# Minibinder variants against a cupin-fold protein

Target, a mannose-6-phosphate isomerase-like protein from Actinomycetota: MSRTAAPLSLSALVELVQDLAADPSTWAPRLERHPDRRWWTRLAGDDTVDVWLITWPGGGSTDLHDHGSSSAAFTVVEGVLEEVRPEPSGGLEAADLREGQVQWVAPGVVHDVRNATSTPAASIHAYSPPLEQMTYYRRAPGGLEPAYTITGDEPEQAW

Starting binder, 63 residues: MTRKQRKQLRIARRHLAYLKERRDAGENVETPESMIRDVEAAIRDFLEAIARGGEPEQSRPPI

Folding the sequences together gives this model.
Amino acid sequence: MSRTAAPLSLSALVELVQDLAADPSTWAPRLERHPDRRWWTRLAGDDTVDVWLITWPGGGSTDLHDHGSSSAAFTVVEGVLEEVRPEPSGGLEAADLREGQVQWVAPGVVHDVRNATSTPAASIHAYSPPLEQMTYYRRAPGGLEPAYTITGDEPEQAW
Amino acid sequence: MTRKQRKQLRIARRHLAYLKERRDAGENVETPESMIRDVEAAIRDFLEAIARGGEPEQSRPPI
């Protein structure tokens, strides 16, 4: 595969996570549940796409974040997750994703994901291109503002 | 430990420090507490894999 190949479209990412979810042999033998932490493992990856299986204890959560220039799609394979997104009106909107439902996230879109239940959940996530940058946000009187940025491949500091 | 592994660990420790600062400042306390556990577990898993001579995936959660 050429390193100049284009990233997958959002629709291709959605199909990918749906196909993986529909075939439990691709993920179910790998699945680990932990009561006090999230757990993750890479299901697949190349220069174009990266795919993760993630488990969520009850109350497990992320923070408000984006995926930089990467597109994302995720689907729930066990339990229920709650996704939170900024509203155009300035507030936050929450929606549940149940088993079999899929969500897609365009580049730059901010969201938060959590297991708001007491029951374990699991999800499959795909990113294209593979994640290079994530910015975490905090709530402020004027809306969301960036608070911290992580890069997956920071260059070594020159001396 | 390789140069790449040291860089990965540094990135994870900086993220952990940010989360602890956020928790201590009182902002959205539930989320920092959950993510602190995740990042601490990720660092632990990373170091254990290195100690066993394995190939760790990465030193931080994928989200």
């Amino acid at each position: 595969m050429s390193r100049t190949a284009a990233p997958l479209s959002l629709s291709a990412l959605v199909e990918l996570v749906q196909d993986l979810a529909a075939d439990p042999s691709t993920w179910a033998p790998r699945l680990e549940r932990h009561p006090d932490r999230r757990w993750w493992t890479r299901l697949a990856g190349d220069d174009t796409v990266d795919v993760w299986l993630i488990t969520w204890p009850g109350g497990g959560s992320t923070d408000l974040h984006d995926h930089g220039s990467s597109s994302a799609a995720f689907t729930v394979v066990e339990g229920v997750l709650e996704e939170v997104r900024p509203e155009p009106s300035g507030g936050l909107e929450a929606a549940d994703l149940r088993e079999g439902q899929v969500q897609w996230v365009a580049p730059g879109v901010v969201h938060d994901v959590r297991n708001a239940t007491s029951t374990p959940a699991a999800s499959i996530h795909a990113y294209s291109p593979p994640l290079e940058q994530m910015t975490y946000y905090r709530r402020a009187p004027g809306g969301l503002e960036p608070a911290y940025t992580i890069t997956g491949d920071e260059p070594e500091q020159a001396w | 430990m390789t140069r790449k592994q040291r860089k990965q660990l540094r990135i994870a420790r900086r993220h952990l420090a940010y989360l602890k600062e956020r928790r201590d400042a009182g902002e959205n306390v539930e989320t920092p507490e959950s993510m602190i556990r995740d990042v601490e577990a990720a660092i632990r898993d990373f170091l254990e894999a290195i100690a066993r001579g394995g190939e760790p995936e990465q030193s931080r959660p994928p989200i």

The site comprised target strands bearing W40, W52, I54, Y127, M134, Y136 and Y148, and loops bearing R37, R38 and D63. The binder met it with two helices and a C-terminal tail. All structures and binding effects here were calculated, not observed. Each variant was built on and compared with the reference, the best design up to that point.

## 1. P62I

The binder's tail residue P62 lay against target W40, W52 and I54. With isoleucine there, predicted affinity was lower. I62 touched target M134 instead, suggesting that a larger, branched side chain fitted proline's niche poorly.

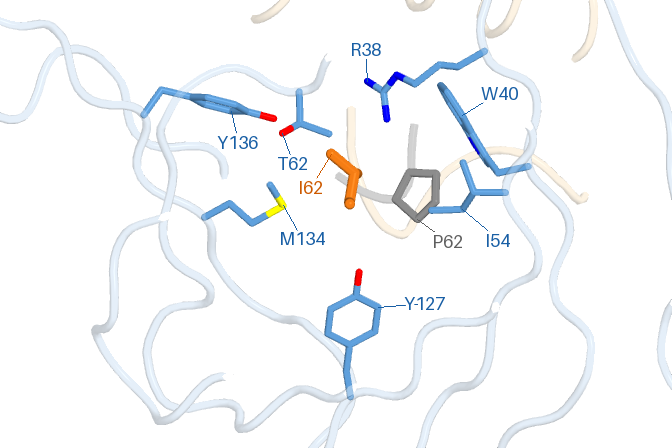
P62I near target W40, I54 and M134, with the old side chain gray, the new one orange and target residues blue. Dashes in these pictures mark polar contacts in a single prediction; the discussion ignores those that don't recur across predictions.

## 2. P61T

Binder P61, also in the tail, rested on target W40. The variant strongly underperformed in silico. T61 only grazed target W40 and L131; proline probably supplied both a nonpolar face for the tryptophan and a restrained backbone.

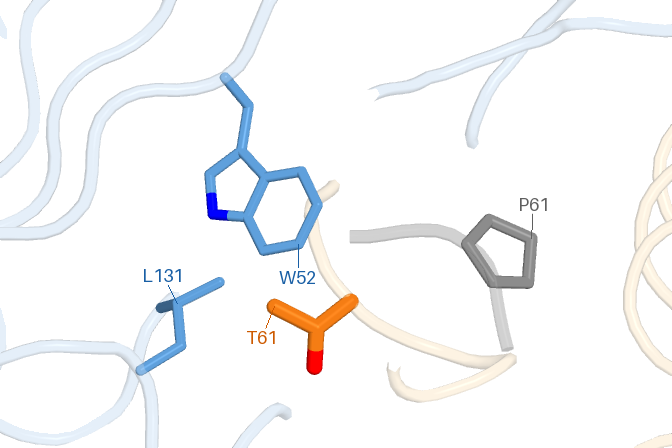
P61T with target W52 and L131, the old binder overlaid on the new pose.

## 3. D38E/I63L

In helix 2, binder D38 formed a salt bridge and a backbone hydrogen bond with target R38 and touched W40. The binder's terminal I63 nestled among target I54, W56, T62, Y127 and M134. The predicted effect was strongly negative. No reliable pose emerged, and this variant could not separate the two replacements.

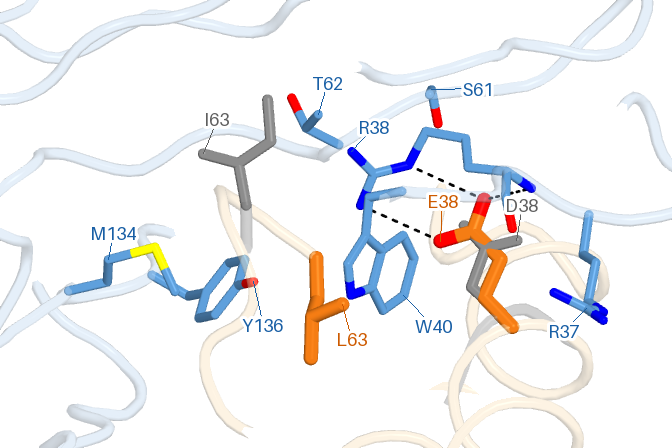
D38E/I63L near target R38, W40, T62 and M134.

## 4. R14Y/H15I

In helix 1, binder R14 and H15 made backbone hydrogen bonds with target Y148, and H15 lay against Y136, Y148 and I150. The pair was predicted to impair binding severely. The complex could not be modelled confidently; losing histidine's fit among the tyrosines was a possible cause, but neither replacement was tested alone.

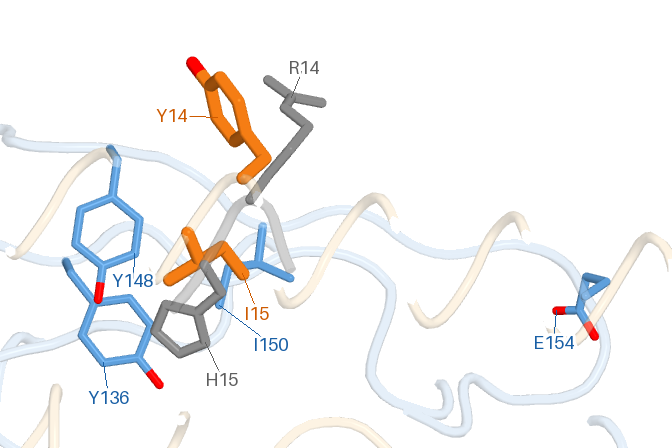
R14Y/H15I near target Y136, Y148 and I150.

## 5. P32A/Q58P

Binder P32, in helix 2, had no persistent target contact, while Q58 in the tail touched target W52. The variant outperformed in silico and became the reference. P58 kept W52 and added a backbone hydrogen bond with target W40; binder N28 and P62 gained hydrogen bonds to target D63 and Y127, though R14 lost its bond to Y148. Proline may have ordered the tail, but A32, still away from the target, could have helped through its helix.

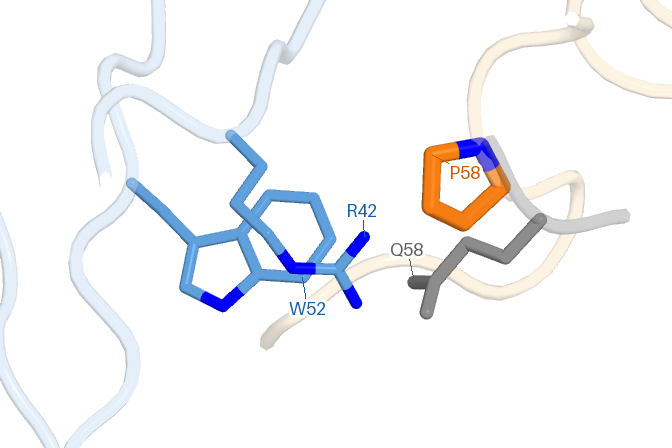
Q58P near target R42 and W52.

## 6. R14A

Binder R14 now only brushed target Y148. Alanine left predicted affinity essentially unchanged. A14 made a backbone hydrogen bond with Y148, suggesting that the long, charged side chain was dispensable.

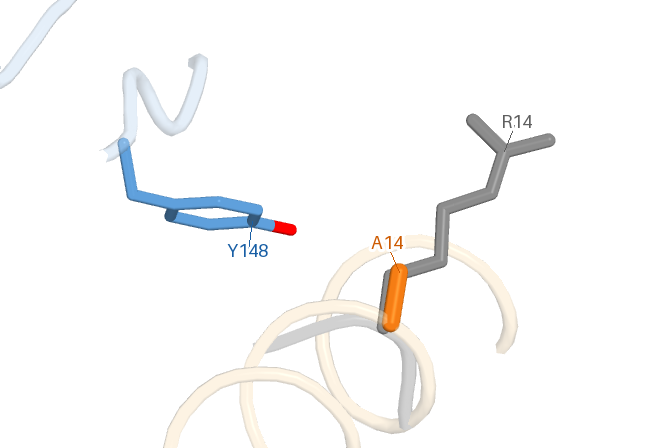
R14A beside target Y148.

## 7. E57Q/P61Q

In the tail, binder E57 hydrogen-bonded to target T41, and P61 rested on target W40. These replacements were predicted to destabilize the complex greatly. No dependable pose was found. Losing P61 was a plausible cause, given variant 2, although E57Q was not isolated.

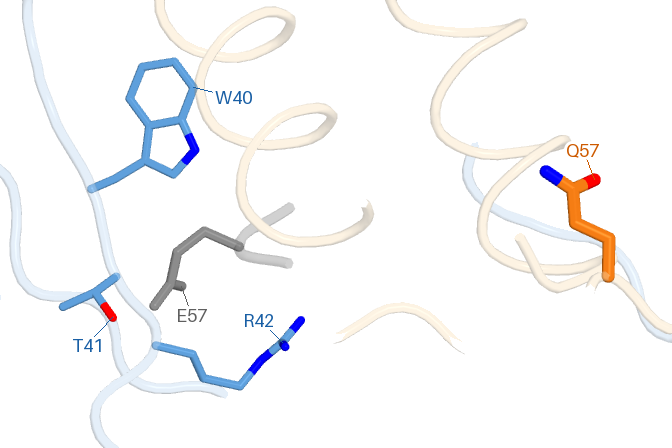
E57Q near target W40, T41 and R42, the variant overlaid on the earlier pose.

## 8. D38Q

Binder D38 paired with target R38 beside W40. Predicted affinity was far lower with glutamine. The model gave no trustworthy pose; a neutral amide could not form the salt bridge, and its extra length may also have mattered.

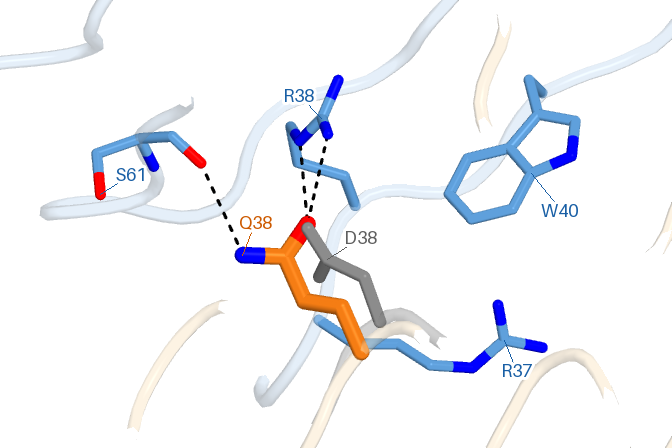
D38Q near target R37, R38 and W40.

## 9. D38E

Binder D38, salt-bridged to target R38, was lengthened with its charge preserved. The predicted effect was strongly negative. E38 kept the bridge, but binder S34 lost its hydrogen bond to target S61, and binder D45 its salt bridge to target R37. The extra methylene probably displaced helix 2, so charge alone seemed insufficient.

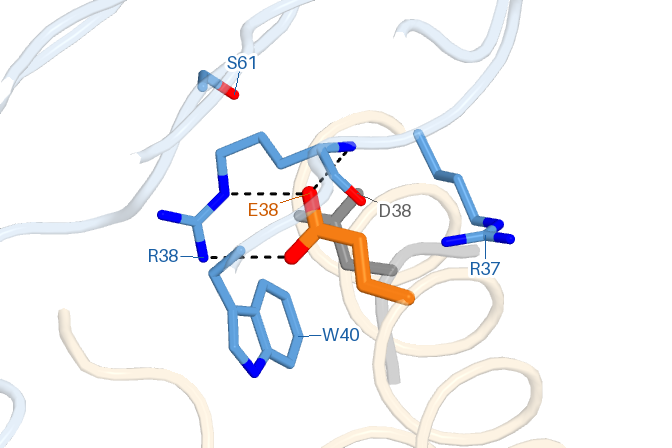
D38E near target R37, R38, W40 and S61.

## 10. S34T/R60L

Binder S34, in helix 2, hydrogen-bonded to the backbone of target S61. In the tail, binder R60 bonded to the backbone of target L131 and E132 and touched I150. The variant performed about as well as the reference in silico. L60 kept I150, while T34 barely reached target G59 and S61, so the lost hydrogen bonds appeared to contribute little.

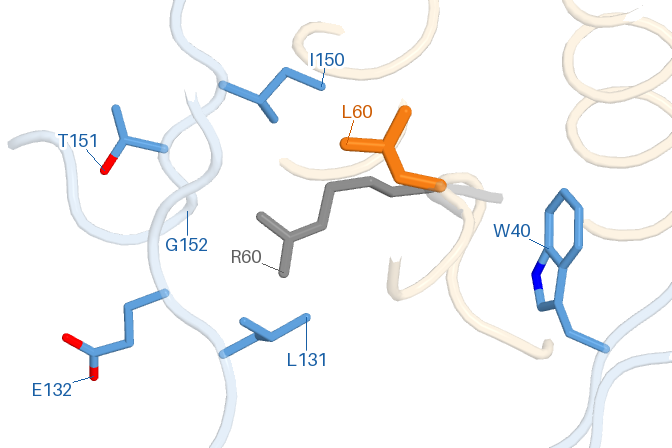
R60L near target L131, E132 and I150.

## 11. R60V/P62A

Binder R60 reached target L131, E132 and I150, while P62 sat against target W40, W52 and I54. The predicted effect was neutral. Both new side chains made only marginal contact, which left the result unexplained. Position 62 perhaps tolerated shrinking better than the added bulk of variant 1.

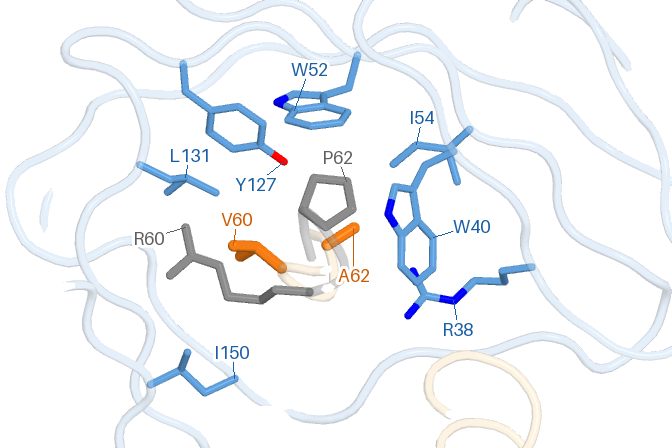
R60V/P62A near target W40, W52, I54 and I150.

## 12. E57R

Binder E57 touched and hydrogen-bonded to target T41. Reversing its charge was predicted neither to improve nor to impair binding. R57 scarcely met T41, suggesting that this contact was peripheral.

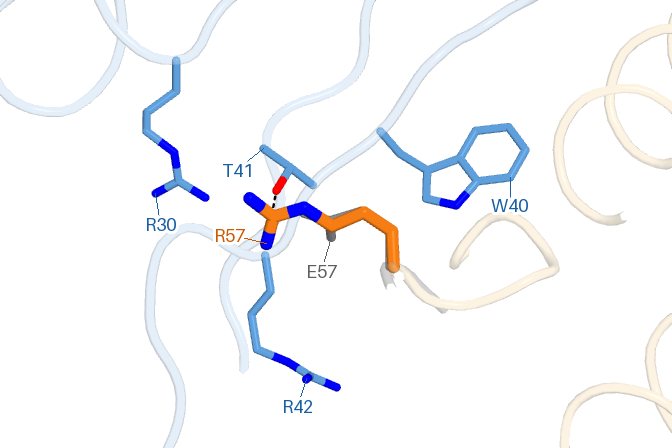
E57R near target T41 and R42.

## 13. Q8G/R60M

Binder Q8, in helix 1, had no lasting target contact; R60 reached target L131, E132 and I150. Predicted affinity stayed about level. G8 remained uninvolved, M60 skimmed target W40 and W52, and binder E57 traded target T41 for a salt bridge with R42. Arginine again seemed optional at position 60.

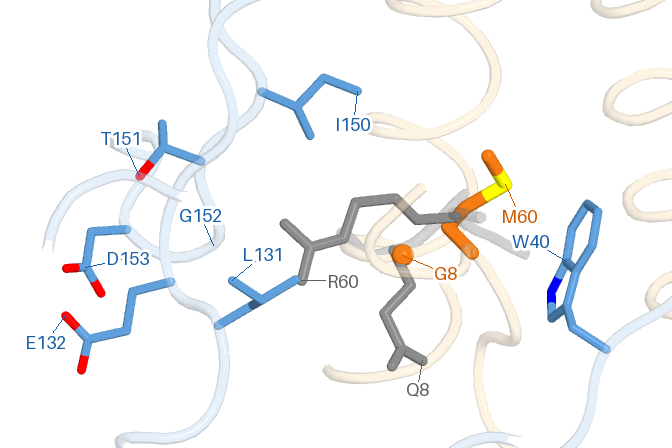
Q8G/R60M near target W40, L131, I150 and D153.

## 14. S59P

Binder S59, in the tail, only grazed target W40. Proline was predicted to stabilize the complex, and the variant became the reference. P59 made no closer contact, although binder R14 regained its backbone hydrogen bond with target Y148. A stiffer tail, paying less entropy on binding, was a plausible explanation.

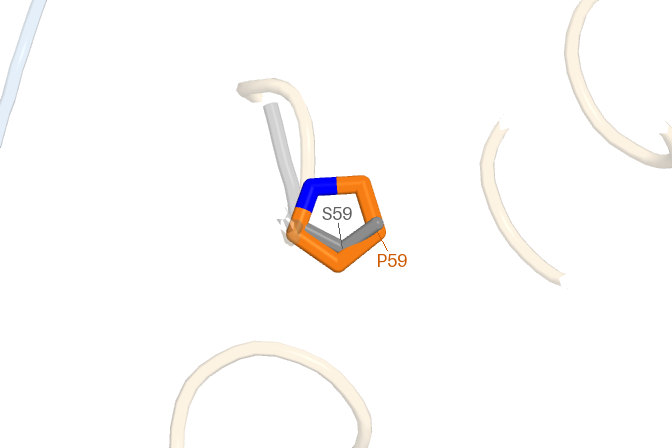
S59P, with no target residue near enough to draw.

## 15. D38H

Binder D38 still engaged target R38 and W40. The histidine variant underperformed by a wide margin in silico. It had no confident placement; a bulky, largely neutral ring presumably could not substitute for a short carboxylate.

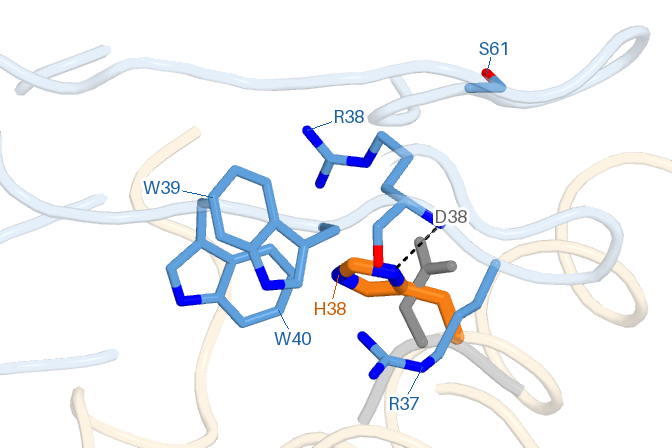
D38H near target R37, R38 and W40.

## 16. A41Q

Binder A41, in helix 2, lay against target R37. Glutamine was predicted to impair binding. Q41 still touched R37, while binder I63 shifted from target V113 and H125 toward Y127. The longer side chain may have disturbed the fit, but the contacts gave no clear reason.

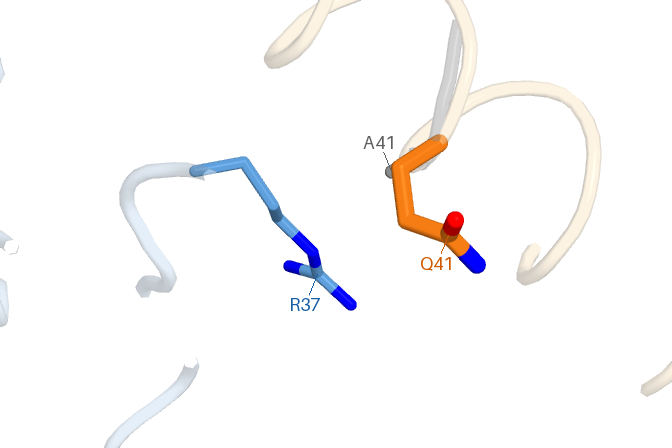
A41Q beside target R37.

## 17. M35K

Binder M35, in helix 2, packed against target T62 and Y136. With lysine, predicted affinity was much lower. K35 formed a salt bridge with target D63 but left Y136, and binder N28 lost its hydrogen bond to D63. The new ion pair apparently could not repay the loss of nonpolar packing.

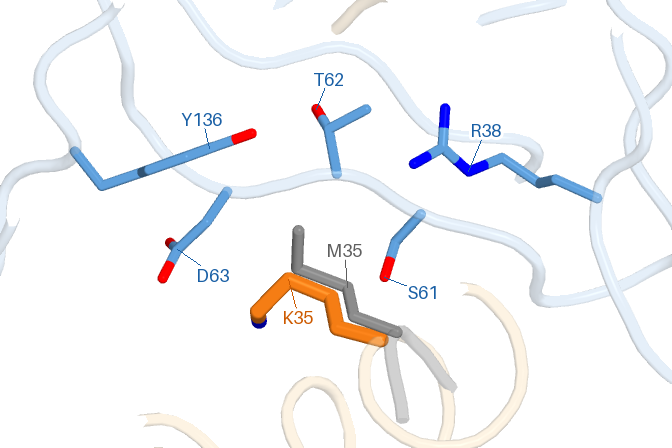
M35K near target T62, D63 and Y136.

## 18. Y18F/D38E

Binder Y18, in helix 1, covered target A147 and Y148, and D38 paired with target R38. The variant was predicted to destabilize the complex markedly. F18 kept its predecessor's partners and added target Y136. E38 kept its salt bridge, but the bonds from binder S34 and D45 disappeared as in variant 9. D38E could therefore account for the outcome, leaving Y18F unresolved.

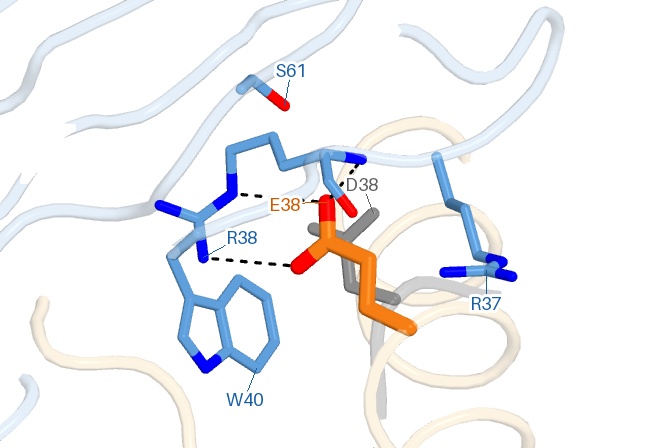
D38E near target R37, R38, W40 and S61.

## 19. A42G

Binder A42, in helix 2, touched target W40. The predicted effect of glycine was positive, and the variant became the reference. G42 barely contacted the target, but binder R60 gained a backbone hydrogen bond with target W40, P61 reached target R38, and K4 replaced K7 against target D153. Removing the methyl group may have let the tail settle around W40, outweighing glycine's usual cost in a helix.

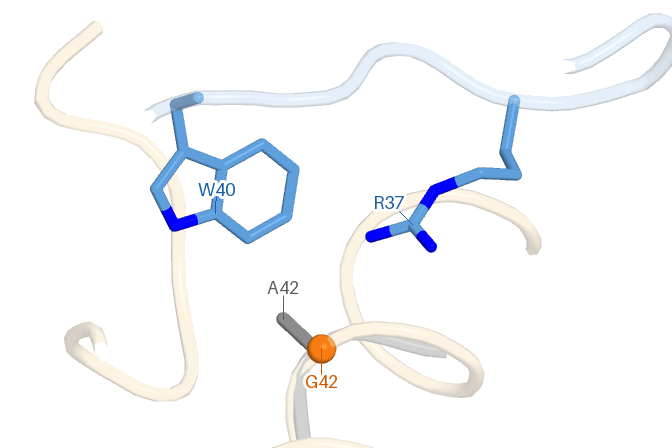
A42G near target R37 and W40.

## The best design and what the target wants

The best design carried P32A/A42G/Q58P/S59P. It far outperformed the starting binder in silico, with a confidently predicted interface.

Final sequence: MTRKQRKQLRIARRHLAYLKERRDAGENVETAESMIRDVEAGIRDFLEAIARGGEPEPPRPPI

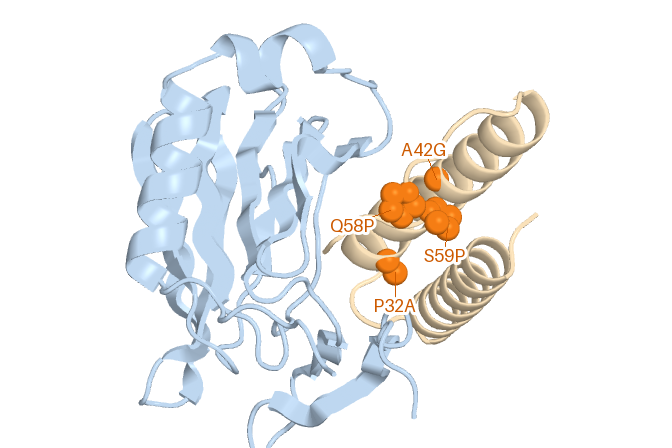
The final complex, with the target pale blue, the binder pale orange and side chains changed from the start as orange spheres.

In helix 2, the predictions favored aspartate at binder position 38 against target R38, nonpolar methionine at 35 against target T62 and Y136, and small residues at 41 and 42 beside target R37 and W40. In the tail they favored proline at 59 and 61, and at 58 when introduced with A32, giving a probably stiff segment along target W40 and W52.

Binder H15 and Y18 covered the area around target Y148, and I63 occupied the patch formed by target I54, Y127 and M134. These modelled contacts supported keeping ring side chains at 15 and 18 and a hydrophobic one at 63, though none was tested alone. Binder positions 14, 57 and 60 appeared tolerant.

The predictions argued against longer or neutral replacements for binder D38, lysine at 35, glutamine at 41, polar replacements for P61 and extra bulk at 62.